Antibody Fv variants against a bacteriocin immunity protein

Our target is a bacteriocin immunity protein from Bacilli: MLNKKKLSRKEQEDTILEKVYNLILDEQIQADERDVLITFKNNVEKGKDFERQLMSLAEGLRQIAVQRLAVHSILSSQVGEFYMEISTTGLLKKNLGTGIAAMGITFH

Our starting Fv, numbered sequentially along each chain, is: VH: QVQLVQSGAEVKKPGSSVKVSCKASGYIDEYSLIEWVRQAPGQGLEWMGIISLGSGQTDYNQRFKGRVTITADESTSTAYMELSSLRSEDTAVYYCARSDIHLIGILILWGQGTLVTVSS VL: DIVMTQTPLSLSVTPGQPASISCRSSQSLLDSGGITGLHWYLQKPGQSPQLLIYEASYRLSGVPDRFSGSGSGTDFTLKISRVEAEDVGVYYCMQSLESPVTFGQGTKLEIK

The predicted pose of the binder on its target:
Amino acid sequence: MLNKKKLSRKEQEDTILEKVYNLILDEQIQADERDVLITFKNNVEKGKDFERQLMSLAEGLRQIAVQRLAVHSILSSQVGEFYMEISTTGLLKKNLGTGIAAMGITFH
Amino acid sequence: QVQLVQSGAEVKKPGSSVKVSCKASGYIDEYSLIEWVRQAPGQGLEWMGIISLGSGQTDYNQRFKGRVTITADESTSTAYMELSSLRSEDTAVYYCARSDIHLIGILILWGQGTLVTVSS
Amino acid sequence: DIVMTQTPLSLSVTPGQPASISCRSSQSLLDSGGITGLHWYLQKPGQSPQLLIYEASYRLSGVPDRFSGSGSGTDFTLKISRVEAEDVGVYYCMQSLESPVTFGQGTKLEIK
């Protein structure tokens, strides 16, 4: 099937959670990245609000990216891709704290 | 690791154009952004614009009235800033700086700067 | 354009004494995601600018803990608890909330 199906809110959440599980198990990601992913997984499993936890995960990854660049590095590419997906899809209600949407640059 | 290396100093006549390069090396991806900031002698910092290395999309400071053009060559991870119709007031050190897609304006890594002197 | 106003423009400090630099913006720098788009840079003599504090109060890795940032909305402060000789240079605040990105005029810190 080549056509994109619209996913329910629950299906979207399950897709993200599956990606989080796969990232946690990925040997290529860094320990600080894994820690924030595990925190997200554990909080969602405790029944905490998914959207709030996803925003917290995205902010945690963003802070890691800032500090990583200070030492001339970036997020692991798999984590960076995931971060871009959750930041630019419809599950997050707002841009995560830059004015860049007002500058007209399209995110991918 | 990640670093930014800029082209060398230039001396230009009024009315001409200058094109400064900024080669980004190390771990570069489609989310990498290059921002340009200039500093006239003895003056403060002035933001010129930004480009995505992945998409080539740009945003500019309108005070340059379309005189600035920022481009990128994805194959060499190099951004370019071209300033046209040069005036003596454009004499400055031109910096590139690295940010990423949710870090815009958080200028963590800076190039060494490129002095452009505009004189008759 | 958002105007950024720094005070003082020049500061002469005895080593070991504190320093405080104020930055005021013409509008709130709080974005829709709850993040404050205010950052502090130091430009040491002959060098490129370097980031010290981002998003008002986060200290970049490698920046000494004698540097701290505070404030919200339109009023922000950079503090150096004990000035050292290596802190000499020009300090800039900068907003990244809206295009164009704008800087304060700079505060030159000197040792007396």

Nothing here was measured in the laboratory; the structures and binding effects are all computational predictions.

We begin with VH Ile101Lys, in CDR-H3, which is predicted to improve binding. The isoleucine rests against target Met84 and Phe107, while the lysine keeps only Met84. But the binder shifts, so that VH Asp29 reaches target Ile74, and VH His102 meets target Leu75 and hydrogen-bonds to the Gly80 backbone. The benefit may come from this reseating. This variant becomes the current lead.

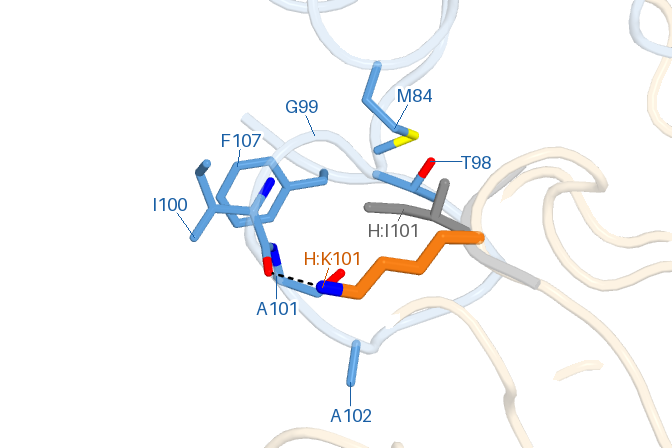
VH Ile101Lys near target Met84 and Phe107, with the old side chain gray, the new one orange and target residues blue. The close-ups each come from a single predicted structure, whose polar contacts are dashed; a bond that most other predictions lack is treated as absent in the text.

Next is VH Leu103Val, and the computed verdict is a gain. Leucine spans Ala65, Val66 and Leu69 on a target helix; valine holds just Val66. The pose moves again, bringing VH Ile104 onto target Ile100 and letting VL Tyr58 hydrogen-bond to target Glu59. A shorter hydrophobic side chain may let its neighbors settle better. We carry it forward.

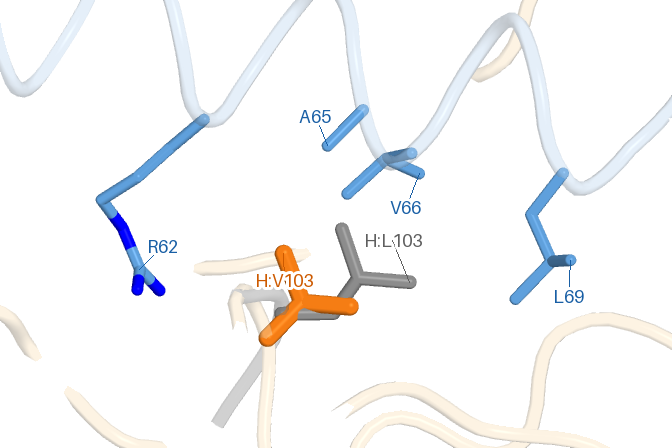
VH Leu103Val with target Ala65, Val66 and Leu69.

Introduced into the current lead, VL Tyr58Asn leaves predicted affinity about the same. This CDR-L2 tyrosine lies against target Glu59 and Gln63. Asparagine only grazes them and loses the hydrogen bond to Glu59, so that bond is unlikely to explain the previous gain. We keep tyrosine.

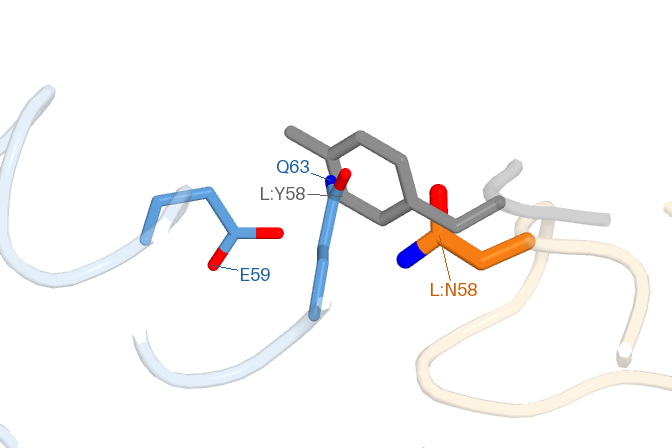
VL Tyr58Asn with target Glu59 and Gln63.

With VH Asp100Val in place, modelled binding falls sharply. The CDR-H3 aspartate hardly meets the target, whereas valine sits against its Ala65 and Val66. However, the binder moves, losing contacts with the target loop at Ser73, Ile74 and Leu75. Aspartate may matter for shaping CDR-H3.

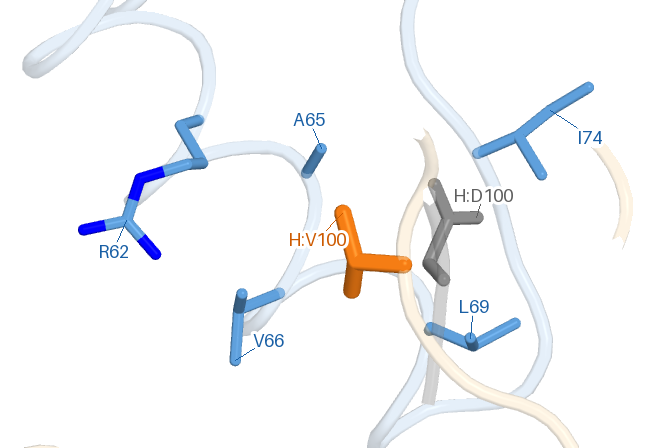
VH Asp100Val with target Ala65, Val66, Leu69 and Ile74.

When introduced into this binder, VH Lys101Trp impairs predicted binding. In the current lead, lysine touches target Met84 and Ile105. Tryptophan touches Met84 and Phe107, much as isoleucine did. A large hydrophobic ring looks suited to these partners, but lysine's flexibility or charge may count for more.

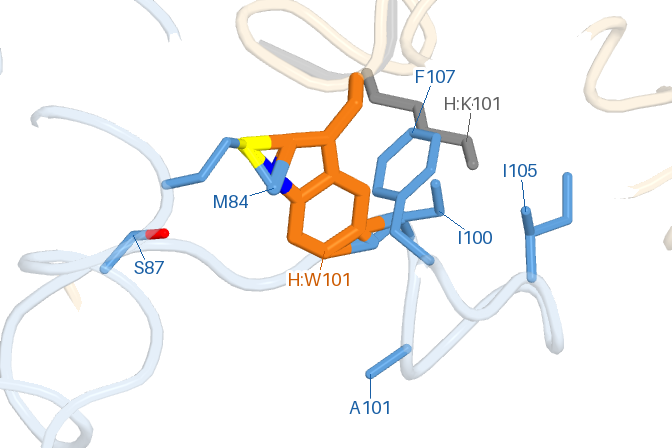
VH Lys101Trp with target Met84, Ile105 and Phe107.

For VH Gln57Asp, in CDR-H2, the computed verdict is neutral. Glutamine brushes target Ile105, and aspartate brushes Phe107 and His108. With so little contact, the added charge seems to matter little.

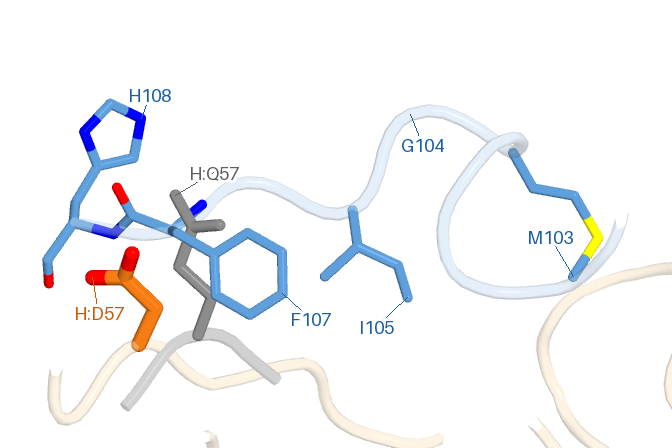
VH Gln57Asp with target Ile105, Phe107 and His108.

Introduced together, VH Arg98Tyr/VL Asp31Tyr/VL Glu55Tyr give a predicted affinity that is badly compromised. VH Arg98's packing against target Leu69 disappears, along with VL Glu55's salt bridge to target Arg62. In the shifted pose, VL Tyr55 lies on target Tyr21, and VL Tyr31 finds no stable partner. Losing the charge pair plausibly hurts, but we cannot separate the three replacements.

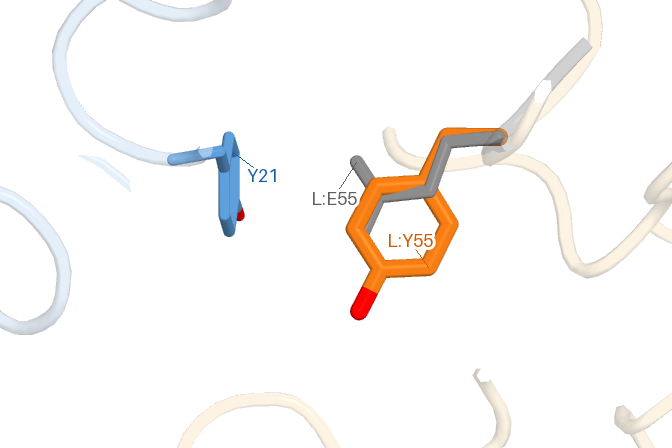
VL Glu55Tyr with target Tyr21, the old binder overlaid on the new pose.

With VL Gly33Tyr in CDR-L1, predicted binding stays level. Glycine scarcely reaches the target, while tyrosine lies along target Leu92 through Leu96 and hydrogen-bonds to the backbone of Lys94 and Asn95. The contacts do not explain why this brings no benefit, and glycine stays.

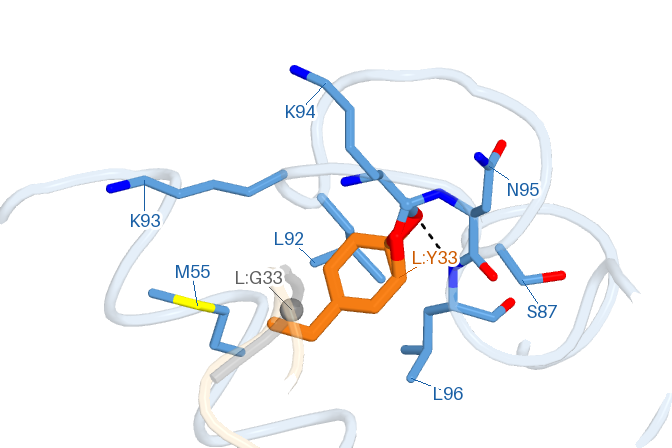
VL Gly33Tyr with target Leu92 through Leu96.

The combination VH Tyr27Gln/VL Asp31Ala/VL Ser99Leu has little effect on modelled binding. In CDR-H1, glutamine preserves tyrosine's contacts with target His72 through Ile74 and adds hydrogen bonds. VL Ala31 gives up a faint contact with target Asn95, and VL Leu99 reaches target Ile105. Each replacement may be neutral, or their effects may cancel.

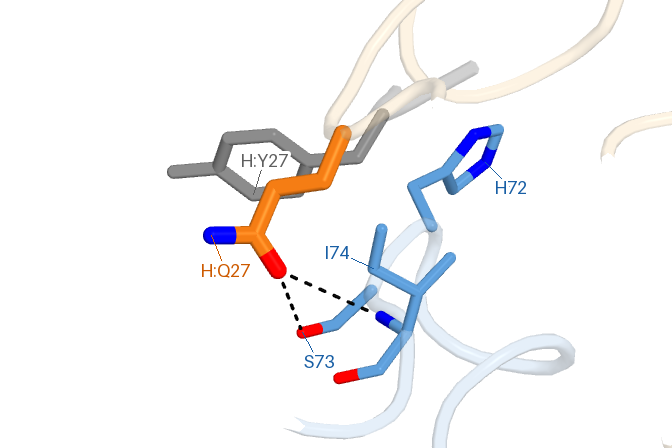
VH Tyr27Gln with target His72, Ser73 and Ile74.

Now take VH Gly26Ala/VH Ser99Asn/VL Glu55Asp, where the prediction is neutral. Neither VH position engages the target much, before or after. VL Asp55, although shorter than glutamate, maintains the salt bridge to target Arg62, suggesting that either acid can serve. The current lead stands.

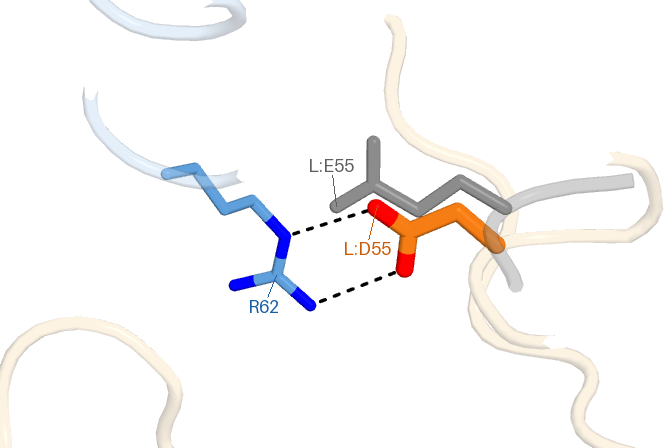
VL Glu55Asp with target Arg62.

Introduced into the binder, VH Ser52Asp/Arg98Lys/Ser99Lys gives a much weaker predicted affinity. VH position 52 has no lasting target contact either way. VH Lys98 only skims target Leu69, where arginine was packed, and VH Lys99 loses serine's faint touch there. Contacts with target His72 through Ile74 also go. The new charges may disturb the binder's loops, though no single cause is isolated.

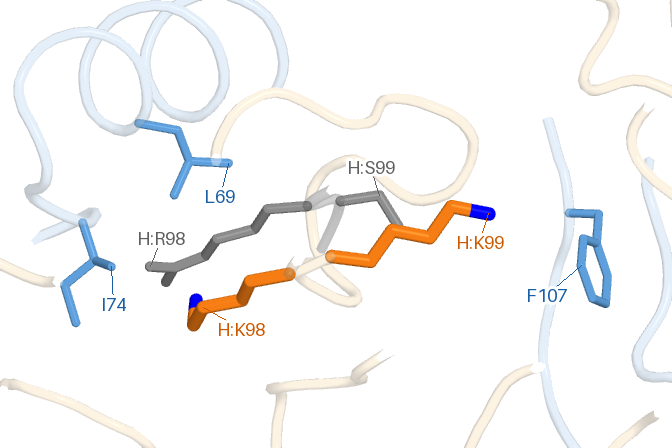
VH Arg98Lys/Ser99Lys with target Leu69, Ile74 and Phe107.

With VH Lys101Pro in place, computed binding falls. Proline keeps target Met84 and trades Ile105 for Phe107, while CDR-H1 loses contacts with target Ser73 and Ile74. Isoleucine, tryptophan and proline all trail lysine, which fits a preference for a flexible, charged side chain here.

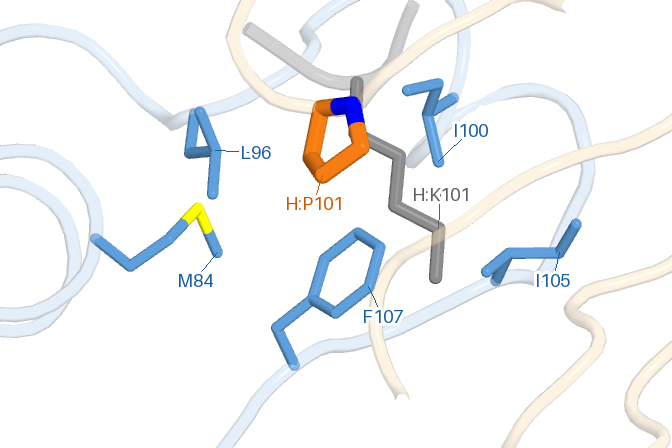
VH Lys101Pro with target Met84, Ile105 and Phe107.

When introduced together, VH Ser99Tyr/VH Asp100Glu/VL Ser99Pro severely impair predicted binding. All three original residues touch the target only lightly. Afterward, VH Glu100 lies against target Leu69, but the tyrosine has no settled contact and the proline only grazes target Thr98. The pose shifts, and packing against target His72 through Ile74 is lost. These positions may act mainly through loop shape.

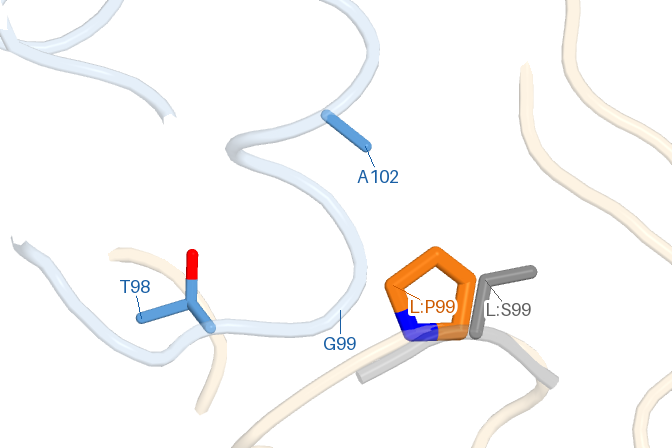
VL Ser99Pro with target Thr98, Gly99 and Ala102, the old binder overlaid on the new pose.

For VL Arg59Gln, the computed verdict is neutral. This CDR-L2 residue hydrogen-bonds to target Gln67 through its own backbone, which glutamine does just as arginine did. We keep arginine.

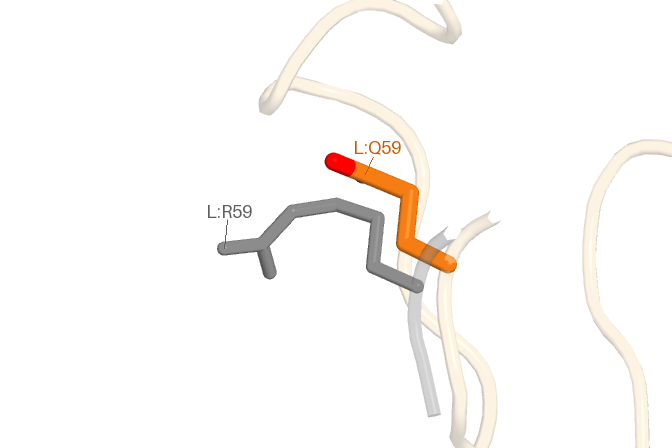
VL Arg59Gln, with no target residue near enough to be drawn.

Introduced into the current lead, VH Asp59His/VL Ser99Ile/VL Val101Pro gives an improved predicted affinity. In CDR-H2, aspartate touched target Met103; histidine instead lies against Ile105 and Phe107 and hydrogen-bonds to the Thr106 backbone. Both CDR-L3 positions previously just brushed target Ile100. Now VL Ile99 meets target Ile105 and forms a backbone-to-backbone hydrogen bond with Met103, on which VL Pro101 also rests. The new side chains seem to suit this largely hydrophobic target loop, but the credit belongs to the set. All three go forward.

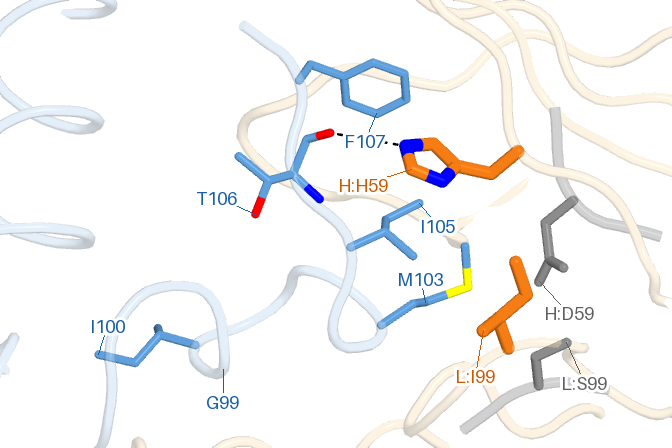
VH Asp59His/VL Ser99Ile with target Met103, Ile105, Thr106 and Phe107.

With VH Arg98Gln/VH Lys101Tyr/VL Ser61Phe in place, modelled binding falls. Each position keeps its target partners: Leu69 for the first, Met84 and Phe107 for the second, and Gln67 for the third. Elsewhere, VH Glu30 approaches the like charge of target Glu81, and VH His59 loses its hydrogen bond to target Thr106. Those changes may contribute, as may the removal of two positive charges from CDR-H3.

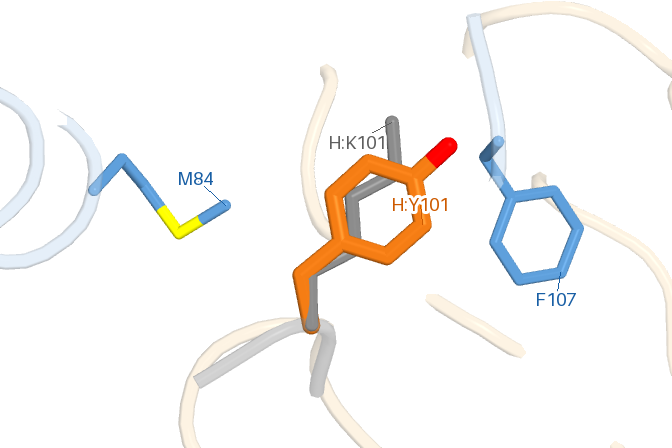
VH Lys101Tyr with target Met84 and Phe107.

When introduced into this binder, VH Ile108Leu weakens predicted binding. This CDR-H3 isoleucine covers target Val66, Leu69 and Ala70. Leucine misses Ala70, and VH Tyr31 also comes off target Gly80. The two side chains are the same size, so their branching probably decides the fit against the helix. Isoleucine stays.

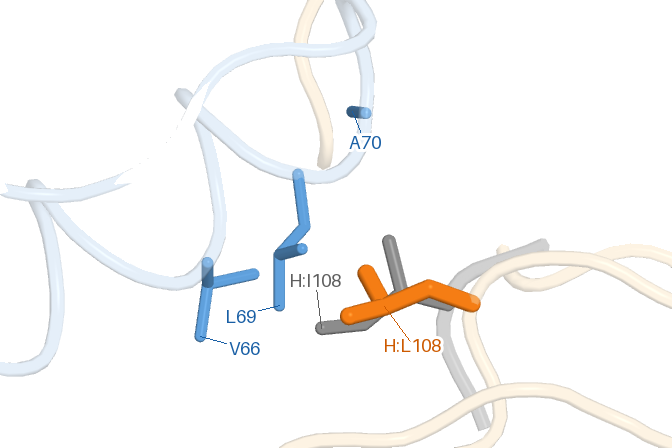
VH Ile108Leu with target Val66, Leu69 and Ala70.

The best design overall carries VH Asp59His/Ile101Lys/Leu103Val and VL Ser99Ile/Val101Pro. It is predicted to bind far better than the start, and its interface is modelled with confidence.

Here is its sequence: VH: QVQLVQSGAEVKKPGSSVKVSCKASGYIDEYSLIEWVRQAPGQGLEWMGIISLGSGQTHYNQRFKGRVTITADESTSTAYMELSSLRSEDTAVYYCARSDKHVIGILILWGQGTLVTVSS VL: DIVMTQTPLSLSVTPGQPASISCRSSQSLLDSGGITGLHWYLQKPGQSPQLLIYEASYRLSGVPDRFSGSGSGTDFTLKISRVEAEDVGVYYCMQSLEIPPTFGQGTKLEIK

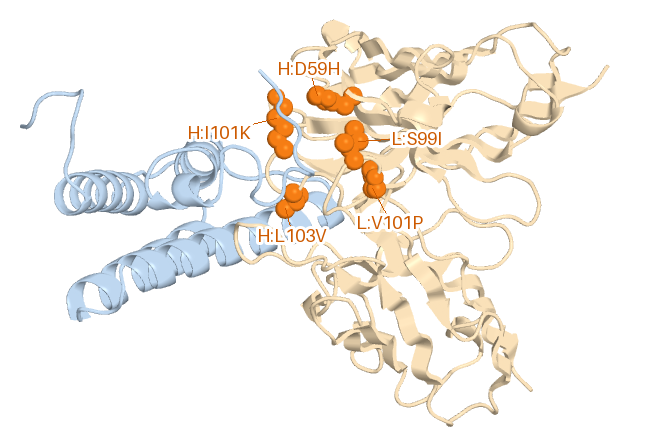
The whole final complex, with the target pale blue, the binder pale orange and side chains that differ from the start as orange spheres.

So what does this target want? Against its helix at Val66, Leu69 and Ala70, the predictions favor beta-branched hydrophobic residues, VH Val103 and Ile108. Beside target Met84, they favor lysine at VH 101, with VH His102 packed alongside. For the target loop from Met103 to Phe107, they favor VH His59, VL Ile99 and VL Pro101 together, combining nonpolar packing with hydrogen bonds to its backbone. They also support keeping an acid at VL 55 opposite target Arg62, and arginine at VH 98, though that evidence comes only from combined replacements.

The predictions argue against isoleucine, tryptophan or proline at VH 101, leucine at VH 103 or 108, and valine in place of VH Asp100. They also suggest protecting the contacts with target His72 through Leu75, since every large predicted loss gave up some of them, even when new contacts formed elsewhere.